The starting design is a nanobody of 112 residues, modelled against the ribosomal silencing factor RsfS from Spirochaetota. Every structure and binding effect described here comes from computation, and none has been measured in a laboratory.

Target sequence: MSDAGTKQLVAEIARFITDHKGKDPVVIDVSEQAGWTDFFVVATVMSLGHLKGITRELWSFLKERNVEVFNRHKGVAGDGWELIDCGSIIIHLMSEELRDFYALEKLWHKGEKVDFLKVALEDKEPLV

Starting nanobody: EVQLVESGGGLVQAGGSLRLSCVASGIIPGLDYMAWYRQPPGNERDWVATIKRRSITYADSVKGRFTVSRDNAKNTLYLQMNSLEPEDTATYYCWDEILDIWGQGTLVTVSS

Structure prediction before any mutation:
């Protein structure tokens, strides 16, 4: 998948999370800091049930787009943090408590924040 | 706060074996994004092995002698070291790439 295609996909994922009531999704371009992936998506979930629901819906969303999930039978240990590894995109769905505690956005601060709403709107309009 | 604690180091004779453990406290994103490094006395830290996703890769100097494994139920990453040589003498560290945290290290001394 090209960088442009991956950037479009990550924006679609962030919008999907928003549409499913995930809070404050942030997309970070970590391609210069991480040698094994290009983007992190970090979003807050409101409960374990919400986490499980978004995760199930996200798996279907990714399958429809032929996106492989490399850790389908894995999650992070403990409650309230689901890591979904799509290769070039790593999705972190976290409770507010865990998101504040681990502060991945601060840890990866040298990564560029992506304005995913702008990318998705421009890239979703069809070209000839 | 998440901590990584290595253990299992010690003195071993050349040709021997040793198993190192790295125990993670607290919730971490998984033992699938971790690595082992070592620092020989007076030298820079050298990469030993990485586990990432489904792949485990090794430095050429340890291939065939060292094996990485994990036990997710115990939140523990292992380094099995066989056919040890004096040049394997070093402080061994585990590292979590997602959180960018290091353990305190465990000393391995291989005597001839």
């Amino acid at each position: 998948m090209s960088d442009a295609g991956t950037k479009q996909l990550v924006a679609e994922i962030a919008r999907f999370i928003t549409d499913h009531k995930g809070k404050d999704p942030v997309v970070i371009d970590v391609s210069e800091q991480a040698g094994w992936t290009d983007f992190f998506v970090v979003a807050t979930v409101m409960s374990l049930g919400h986490l499980k629901g978004i995760t199930r819906e996200l798996w279907s969303f990714l399958k429809e787009r032929n996106v492989e999930v490399f850790n389908r039978h894995k999650g992070v240990a403990g409650d309230g943090w689901e890591l979904i590894d799509c290769g070039s995109i790593i999705i972190h769905l976290m409770s507010e408590e865990l998101r504040d505690f681990y502060a991945l956005e601060k840890l990866w601060h040298k990564g560029e924040k992506v304005d995913f709403l702008k990318v998705a709107l421009e890239d979703k309009e069809p070209l000839v | 706060e998440v901590q990584l604690v290595e253990s299992g180091g010690g003195l071993v004779q050349a040709g021997g074996s040793l198993r190192l453990s790295c125990v993670a406290s607290g919730i971490i994103p998984g033992l699938d994004y971790m690595a082992w490094y070592r620092q020989p006395p007076g030298n820079e830290r050298d990469w030993v092995a990485t586990i990432k996703r489904r792949s485990i890769t090794y430095a050429d100097s340890v291939k065939g002698r060292f094996t990485v494994s994990r036990d997710n139920a115990k939140n523990t990453l292992y380094l099995q070291m066989n056919s040890l040589e004096p040049e394997d003498t070093a402080t061994y560290y585990c590292w979590d790439e997602i959180l960018d945290i290091w353990g305190q290290g465990t000393l391995v001394t291989v005597s001839s």

Residues are numbered sequentially along each chain. In CDR1, the binder's I27 meets target L98 and Y102, P29 lies on target W81 and L83, and Y33 rests on target W36 and L83 while hydrogen-bonding to D85. In CDR2, K52 touches target W36 and R53 forms a salt bridge with target D85. In CDR3, E97 and I98 also contact target W36, and L99 leans on target Y102. Each round makes substitutions in the reference, the best binder so far, which is initially this design.

Problem: Rate I98V with D100T for predicted binding: helps, hurts, or neutral?

Solution: Neutral, so the reference stays. In CDR3, V98 keeps isoleucine's contact with target W36 and its backbone hydrogen bond to W108. T100 settles against target W108, whereas aspartate only grazed L107. The main contacts survive, which may explain why so little changes.

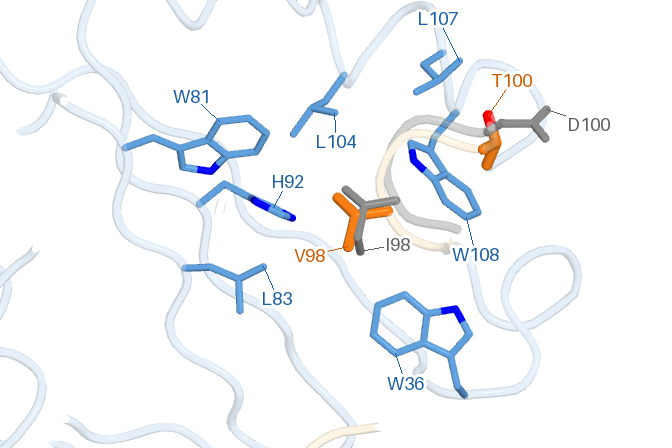
I98V and D100T near target W36, L107 and W108, with old side chains gray, new ones orange and target residues blue. The close-ups each come from a single predicted structure, whose polar contacts are dashed; some don't hold up in repeat predictions, and the text doesn't count them.

Problem: Would you expect I27D with G30S to destabilise the binder–target complex?

Solution: Yes, it is likely destabilised, and the pair is dropped. No reliable binding position emerges. I27 lay against target L98, a greasy neighbour that may suit aspartate poorly. G30 had no steady contact, but replacing it could alter the shape of CDR1.

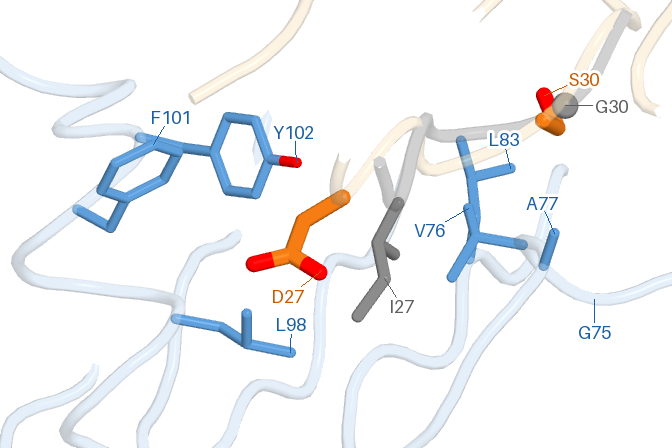
I27D and G30S laid onto the earlier pose, near target L98, F101 and Y102.

Problem: Do R54E and E97S make this a better binder?

Solution: No, it is predicted to be no different, and neither is kept. E54 gives up arginine's faint CDR2 contacts with target F70 and N71. S97 still touches target W36 but loses glutamate's hydrogen bond to it, suggesting that this bond is dispensable.

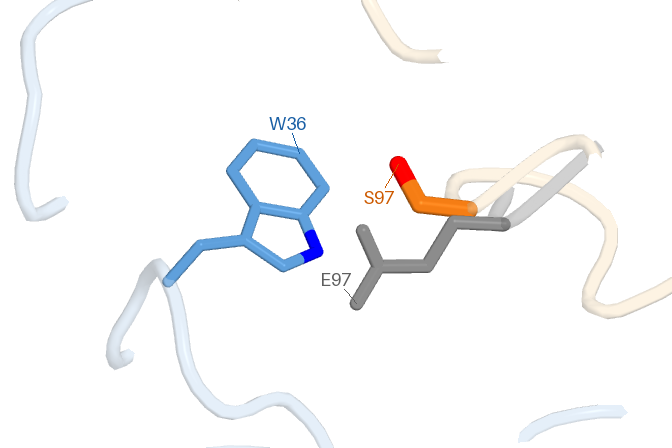
E97S beside target W36.

Problem: True or false: with G26R and I27V, the binder no longer binds as well as the reference.

Solution: False; it is predicted to bind about as well, and the reference stands. R26 only brushes target D79, L98 and Y102. V27 rests on target D79, losing isoleucine's contact with L98 and backbone hydrogen bond to Y102. This stretch of CDR1 seems to allow some rearrangement.

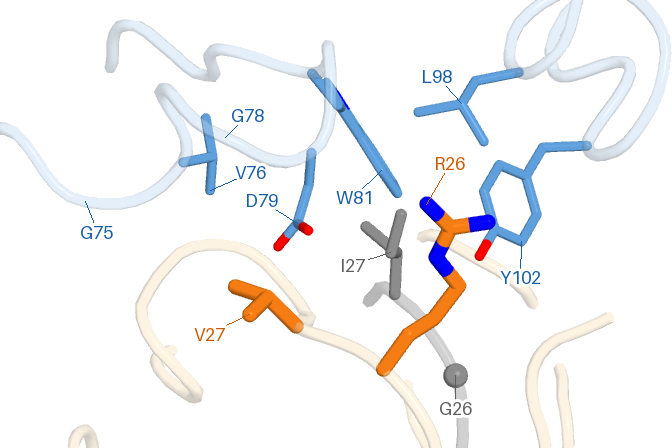
G26R and I27V near target D79, L98 and Y102.

Problem: Could you check whether Y33F with L99W gives the target a stronger partner?

Solution: No, a much weaker one is predicted, and it is discarded. The model cannot place it with confidence. Phenylalanine lacks the hydroxyl with which Y33 can bond to target D85, while tryptophan may fit poorly where L99 met target Y102. Either could be responsible.

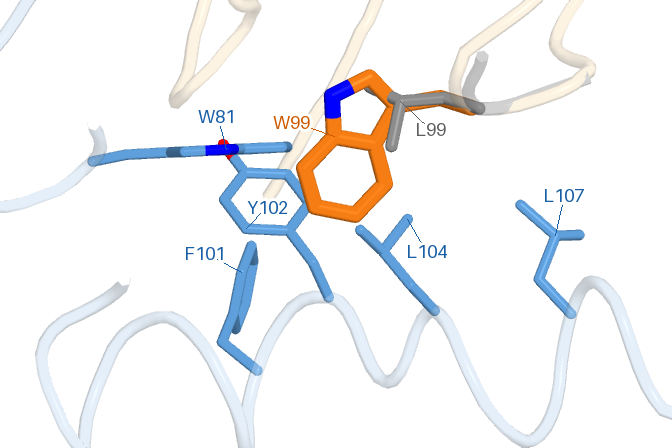
L99W laid onto the earlier pose, near target F101, Y102, L104 and L107.

Problem: Rate G30P with I98V: helps, hurts, or neutral?

Solution: It hurts predicted binding and is not kept. The binding position becomes uncertain. Since I98V was tolerated in round 1, suspicion falls on G30P. Glycine makes no steady target contact here, but it may permit a backbone shape that proline cannot adopt.

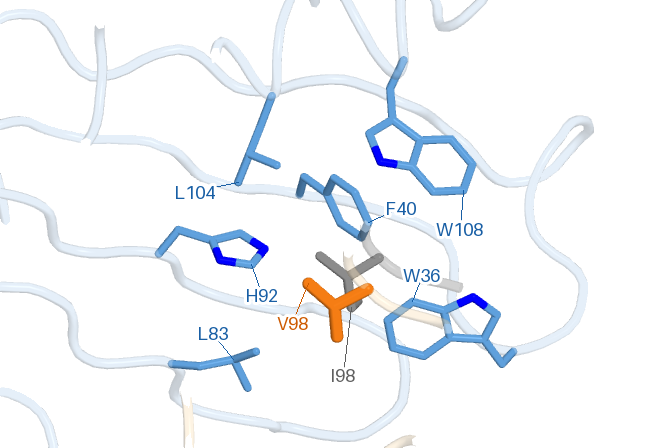
I98V near target W36, L83, H92 and W108.

Problem: Would you expect R54H with I98R to destabilise the complex?

Solution: Yes, it is likely destabilised severely, so both are dropped. No dependable pose is found. R54 only skimmed the target and was replaceable in round 3. I98R is the likelier cause, putting a long, charged side chain where a compact hydrophobic one met target W36.

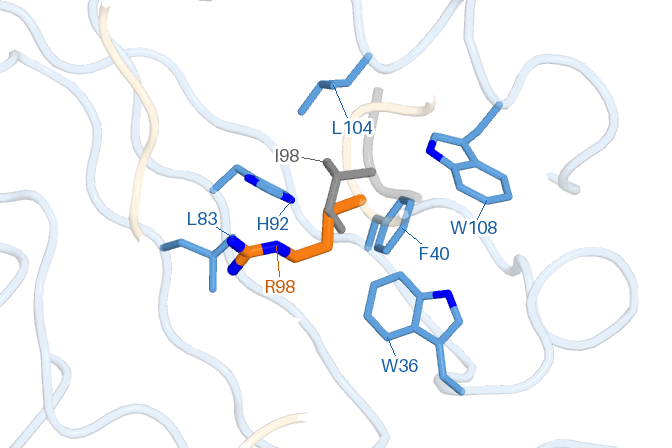
I98R near target W36, F40, L83 and W108.

Problem: Do S55R and E97M make this a better binder?

Solution: Yes, by prediction they do, and this becomes the reference. Neither serine nor arginine at CDR2 position 55 contacts the target steadily. M97 lies on target W36 without glutamate's hydrogen bond, and binder I98 gains target H92, although I27 and R53 lose some contacts. An uncharged, flexible side chain may suit the tryptophan ring, but the two effects cannot be separated.

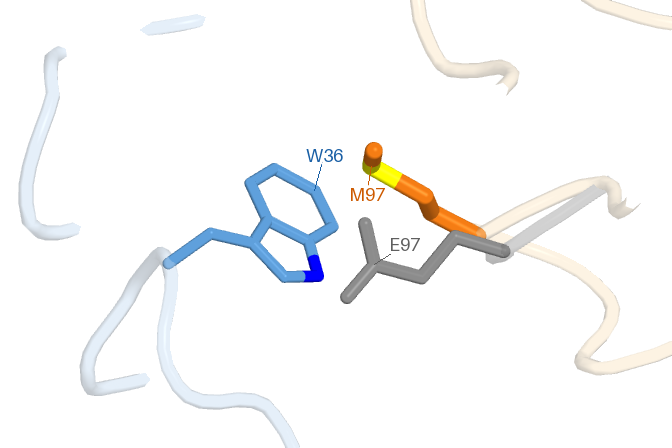
E97M beside target W36.

Problem: True or false: with R53T and L99Y, the binder no longer binds as well as the reference.

Solution: True; predicted binding is far poorer, and the pair is rejected. The binder has no convincing placement. Threonine cannot reproduce R53's salt bridge with target D85, and tyrosine changes the shape presented to target Y102. Round 5 also replaced L99, so the arginine need not be the explanation.

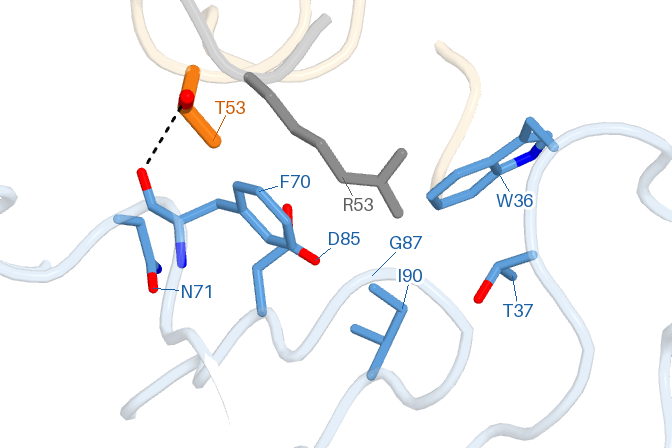
R53T near target F70, D85 and G87.

Problem: Could you check whether I27E with Y33L gives the target a stronger partner?

Solution: No, the prediction is a far weaker one, and the reference holds. The binder adopts a different pose. E27 loses isoleucine's contacts with target D79 and Y102. L33 touches target W81 and L83 but gives up W36 and the hydrogen bond to D85, suggesting that hydrophobic bulk alone may not replace tyrosine.

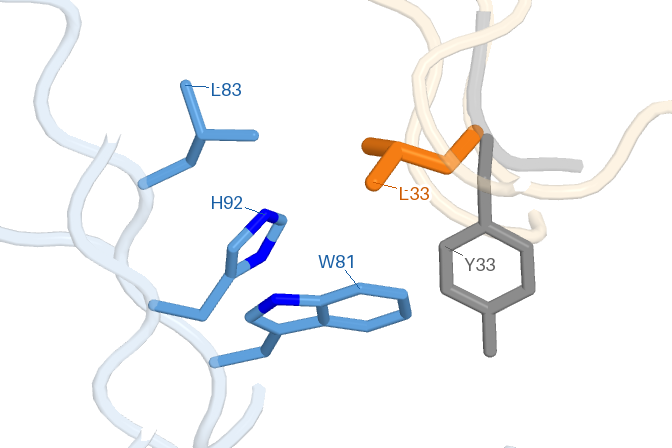
Y33L near target W81, L83 and H92, with the old binder laid onto the new pose.

Problem: Rate I28P with L31I: helps, hurts, or neutral?

Solution: It helps predicted binding, and both join the reference. Neither original CDR1 residue had a steady contact. P28 now nestles against target W81 and Y102, while I31 stays clear. The backbone hydrogen bond to target Y102 passes from binder I27 to G26. Proline may both stiffen the loop and fit the aromatic rings.

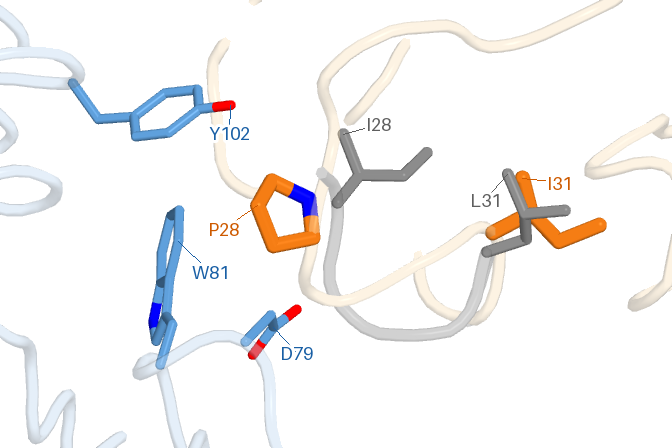
I28P near target D79, W81 and Y102.

Problem: Would you expect I27R with Y33N to destabilise the complex?

Solution: Yes, it is likely destabilised greatly, and neither is retained. The binder sits differently. R27 loses isoleucine's light touch on target Y102, while N33 bonds to that residue and abandons W36, L83 and D85. Asparagine can hydrogen-bond, but probably lacks the reach and ring surface of tyrosine.

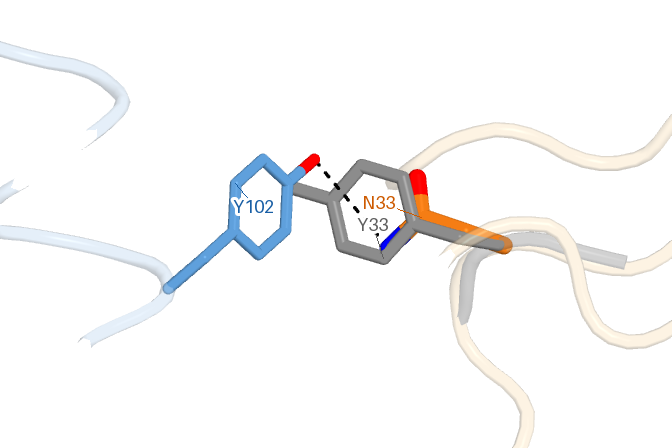
Y33N beside target Y102, with the old binder laid onto the new pose.

Problem: Do I98L and L99M make this a better binder?

Solution: No, a worse one is predicted, so the reference is unchanged. L98 keeps target W36, L83 and the backbone bond to W108, but loses W81. M99 adds target L104 and L107 to leucine's contact with Y102. Those additions bring no net benefit, perhaps because exact shape matters at this end of CDR3.

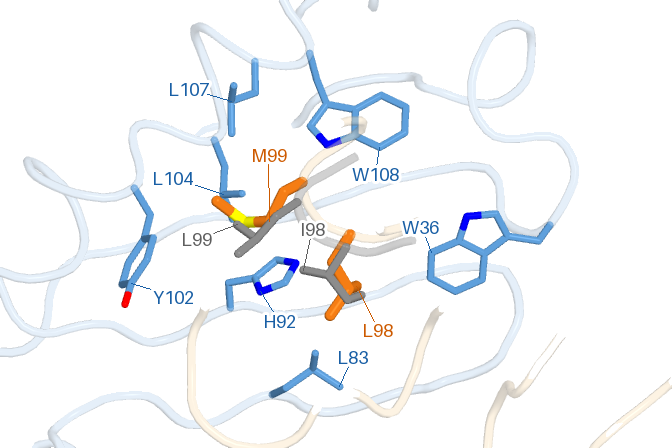
I98L and L99M near target W36, L83, Y102, L104 and L107.

Problem: True or false: with I98V and L99N, the binder no longer binds as well as the reference.

Solution: True; it is expected to bind far less well and is set aside. No trustworthy pose remains. Valine shortens the side chain touching target W36, W81 and L83, but was tolerated in round 1. Swapping leucine for polar asparagine against target Y102 therefore looks more costly.

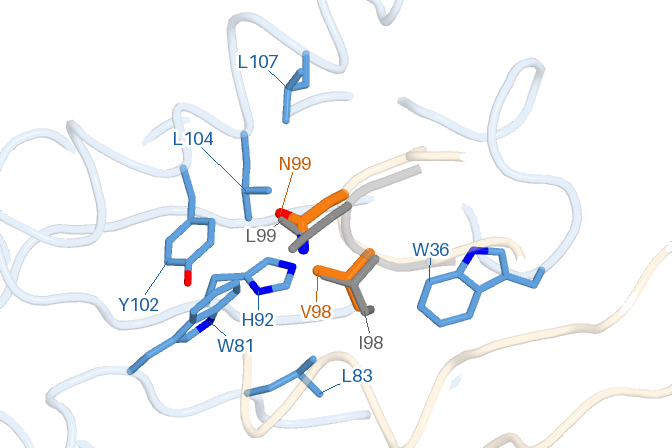
I98V and L99N near target W36, W81, L83 and Y102.

Problem: Could you check whether P28I with R54E gives the target a stronger partner?

Solution: No, a weaker one is predicted, and P28 and R54 stay. Restored I28 only grazes target W81 and Y102, where proline sat snugly. Position 54 trades a faint contact with target R72 for one with H73. R54E was tolerated in round 3, so this supports proline as the useful part of round 11.

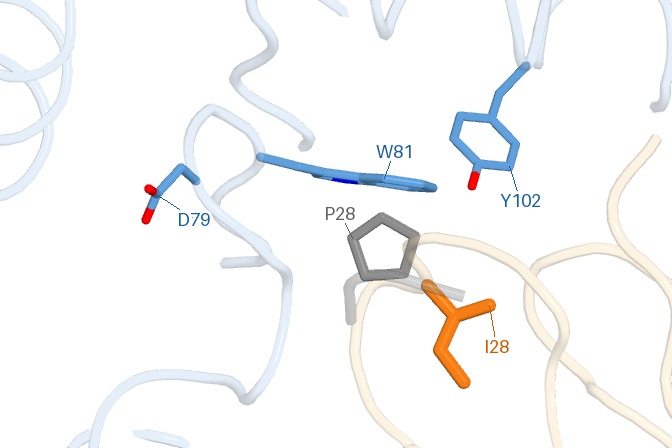
P28I near target D79, W81 and Y102.

Problem: Rate Y33F with L99I: helps, hurts, or neutral?

Solution: It hurts predicted binding badly and is discarded. The model finds no secure placement. F33 cannot supply tyrosine's hydrogen bond to target D85, and isoleucine branches closer to the backbone than the leucine that met target Y102. Both changes look mild, and their costs cannot be told apart.

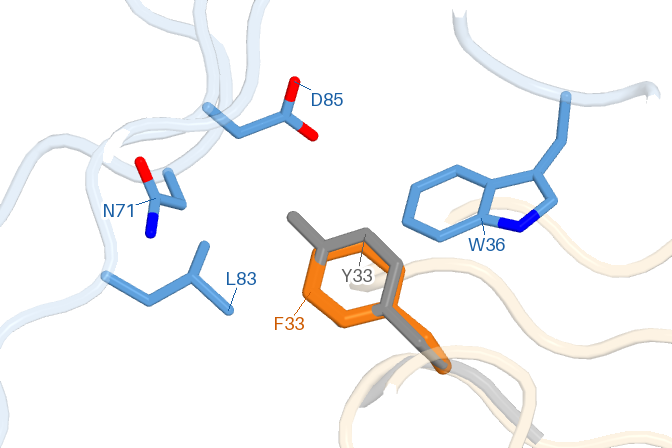
Y33F laid onto the earlier pose, near target W36, L83 and D85.

Problem: Would you expect K52R with R54G to destabilise the complex?

Solution: No, it is likely stabilised, and this is the new reference. K52 simply touched target W36. R52 also forms a salt bridge with target D85 and hydrogen-bonds to the backbone of W36 and G87, as arginine's broad charged tip allows. G54 sheds a marginal contact and may help CDR2 adjust. The pose shifts, moving binder R53 off target F70 and D85 and onto N71.

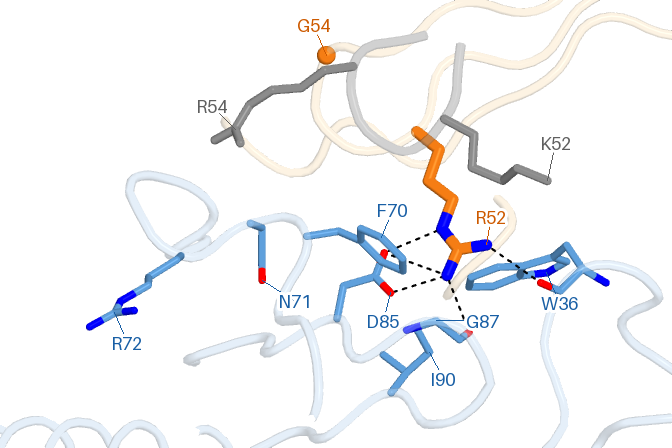
K52R and R54G near target W36, R72, D85 and G87.

Problem: Do R53G and D100Q make this a better binder?

Solution: Yes, they are predicted to, and both are kept. G53 only skims target F70 and N71, but binder R55 now rests on F70 and forms a salt bridge with target E68. With R52 serving target D85, R53 is apparently expendable. Q100 keeps aspartate's contact with target W108 and adds a hydrogen bond to the backbone of L107, which its amide can donate. Either substitution may contribute.

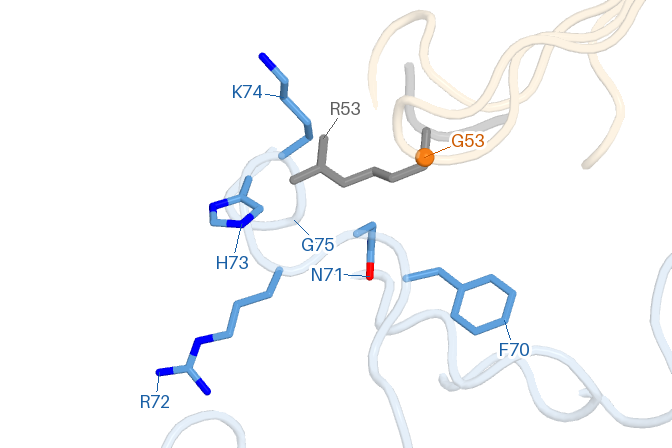
R53G near target F70 and N71.

The round 18 design is the best overall, with a confidently modelled interface and far better predicted binding than the start. It carries I28P, L31I, K52R, R53G, R54G, S55R, E97M and D100Q.

Final nanobody: EVQLVESGGGLVQAGGSLRLSCVASGIPPGIDYMAWYRQPPGNERDWVATIRGGRITYADSVKGRFTVSRDNAKNTLYLQMNSLEPEDTATYYCWDMILQIWGQGTLVTVSS

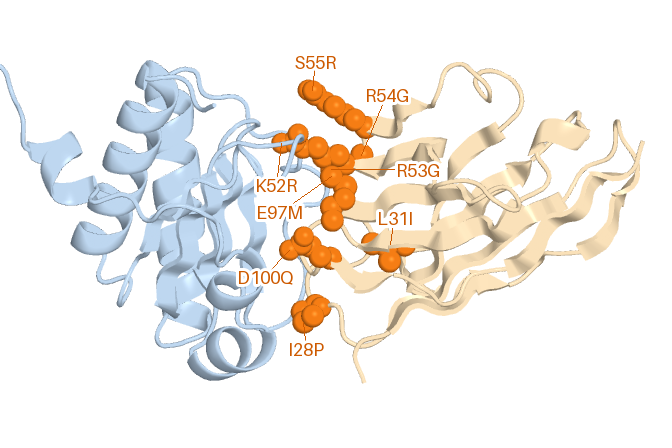
The whole final complex, with the target pale blue, the binder pale orange and side chains that differ from the start as orange spheres.

The predictions favor a binder that covers the target's aromatic and hydrophobic surface with closely fitting side chains. In CDR1, that means proline at 28 against target W81 and Y102, with P29 also on W81. In CDR3, it means M97 on target W36, a branched hydrophobic residue at 98 across W36, W81, L83 and H92, and leucine at 99 on Y102.

They also favor polar groups placed around that surface. Binder Y33 combines ring contact with a hydrogen bond to target D85, and R52 reaches the same aspartate and the neighbouring backbone. R55 pairs with target E68, alongside glycines at binder positions 53 and 54, while Q100 bonds to the backbone of target L107.

The predictions argue against replacing binder Y33, L99 or G30, and against charge at binder positions 27 or 98. Every variant with such a change fares worse, even with conservative replacements, though each also carries a second substitution that may share the blame.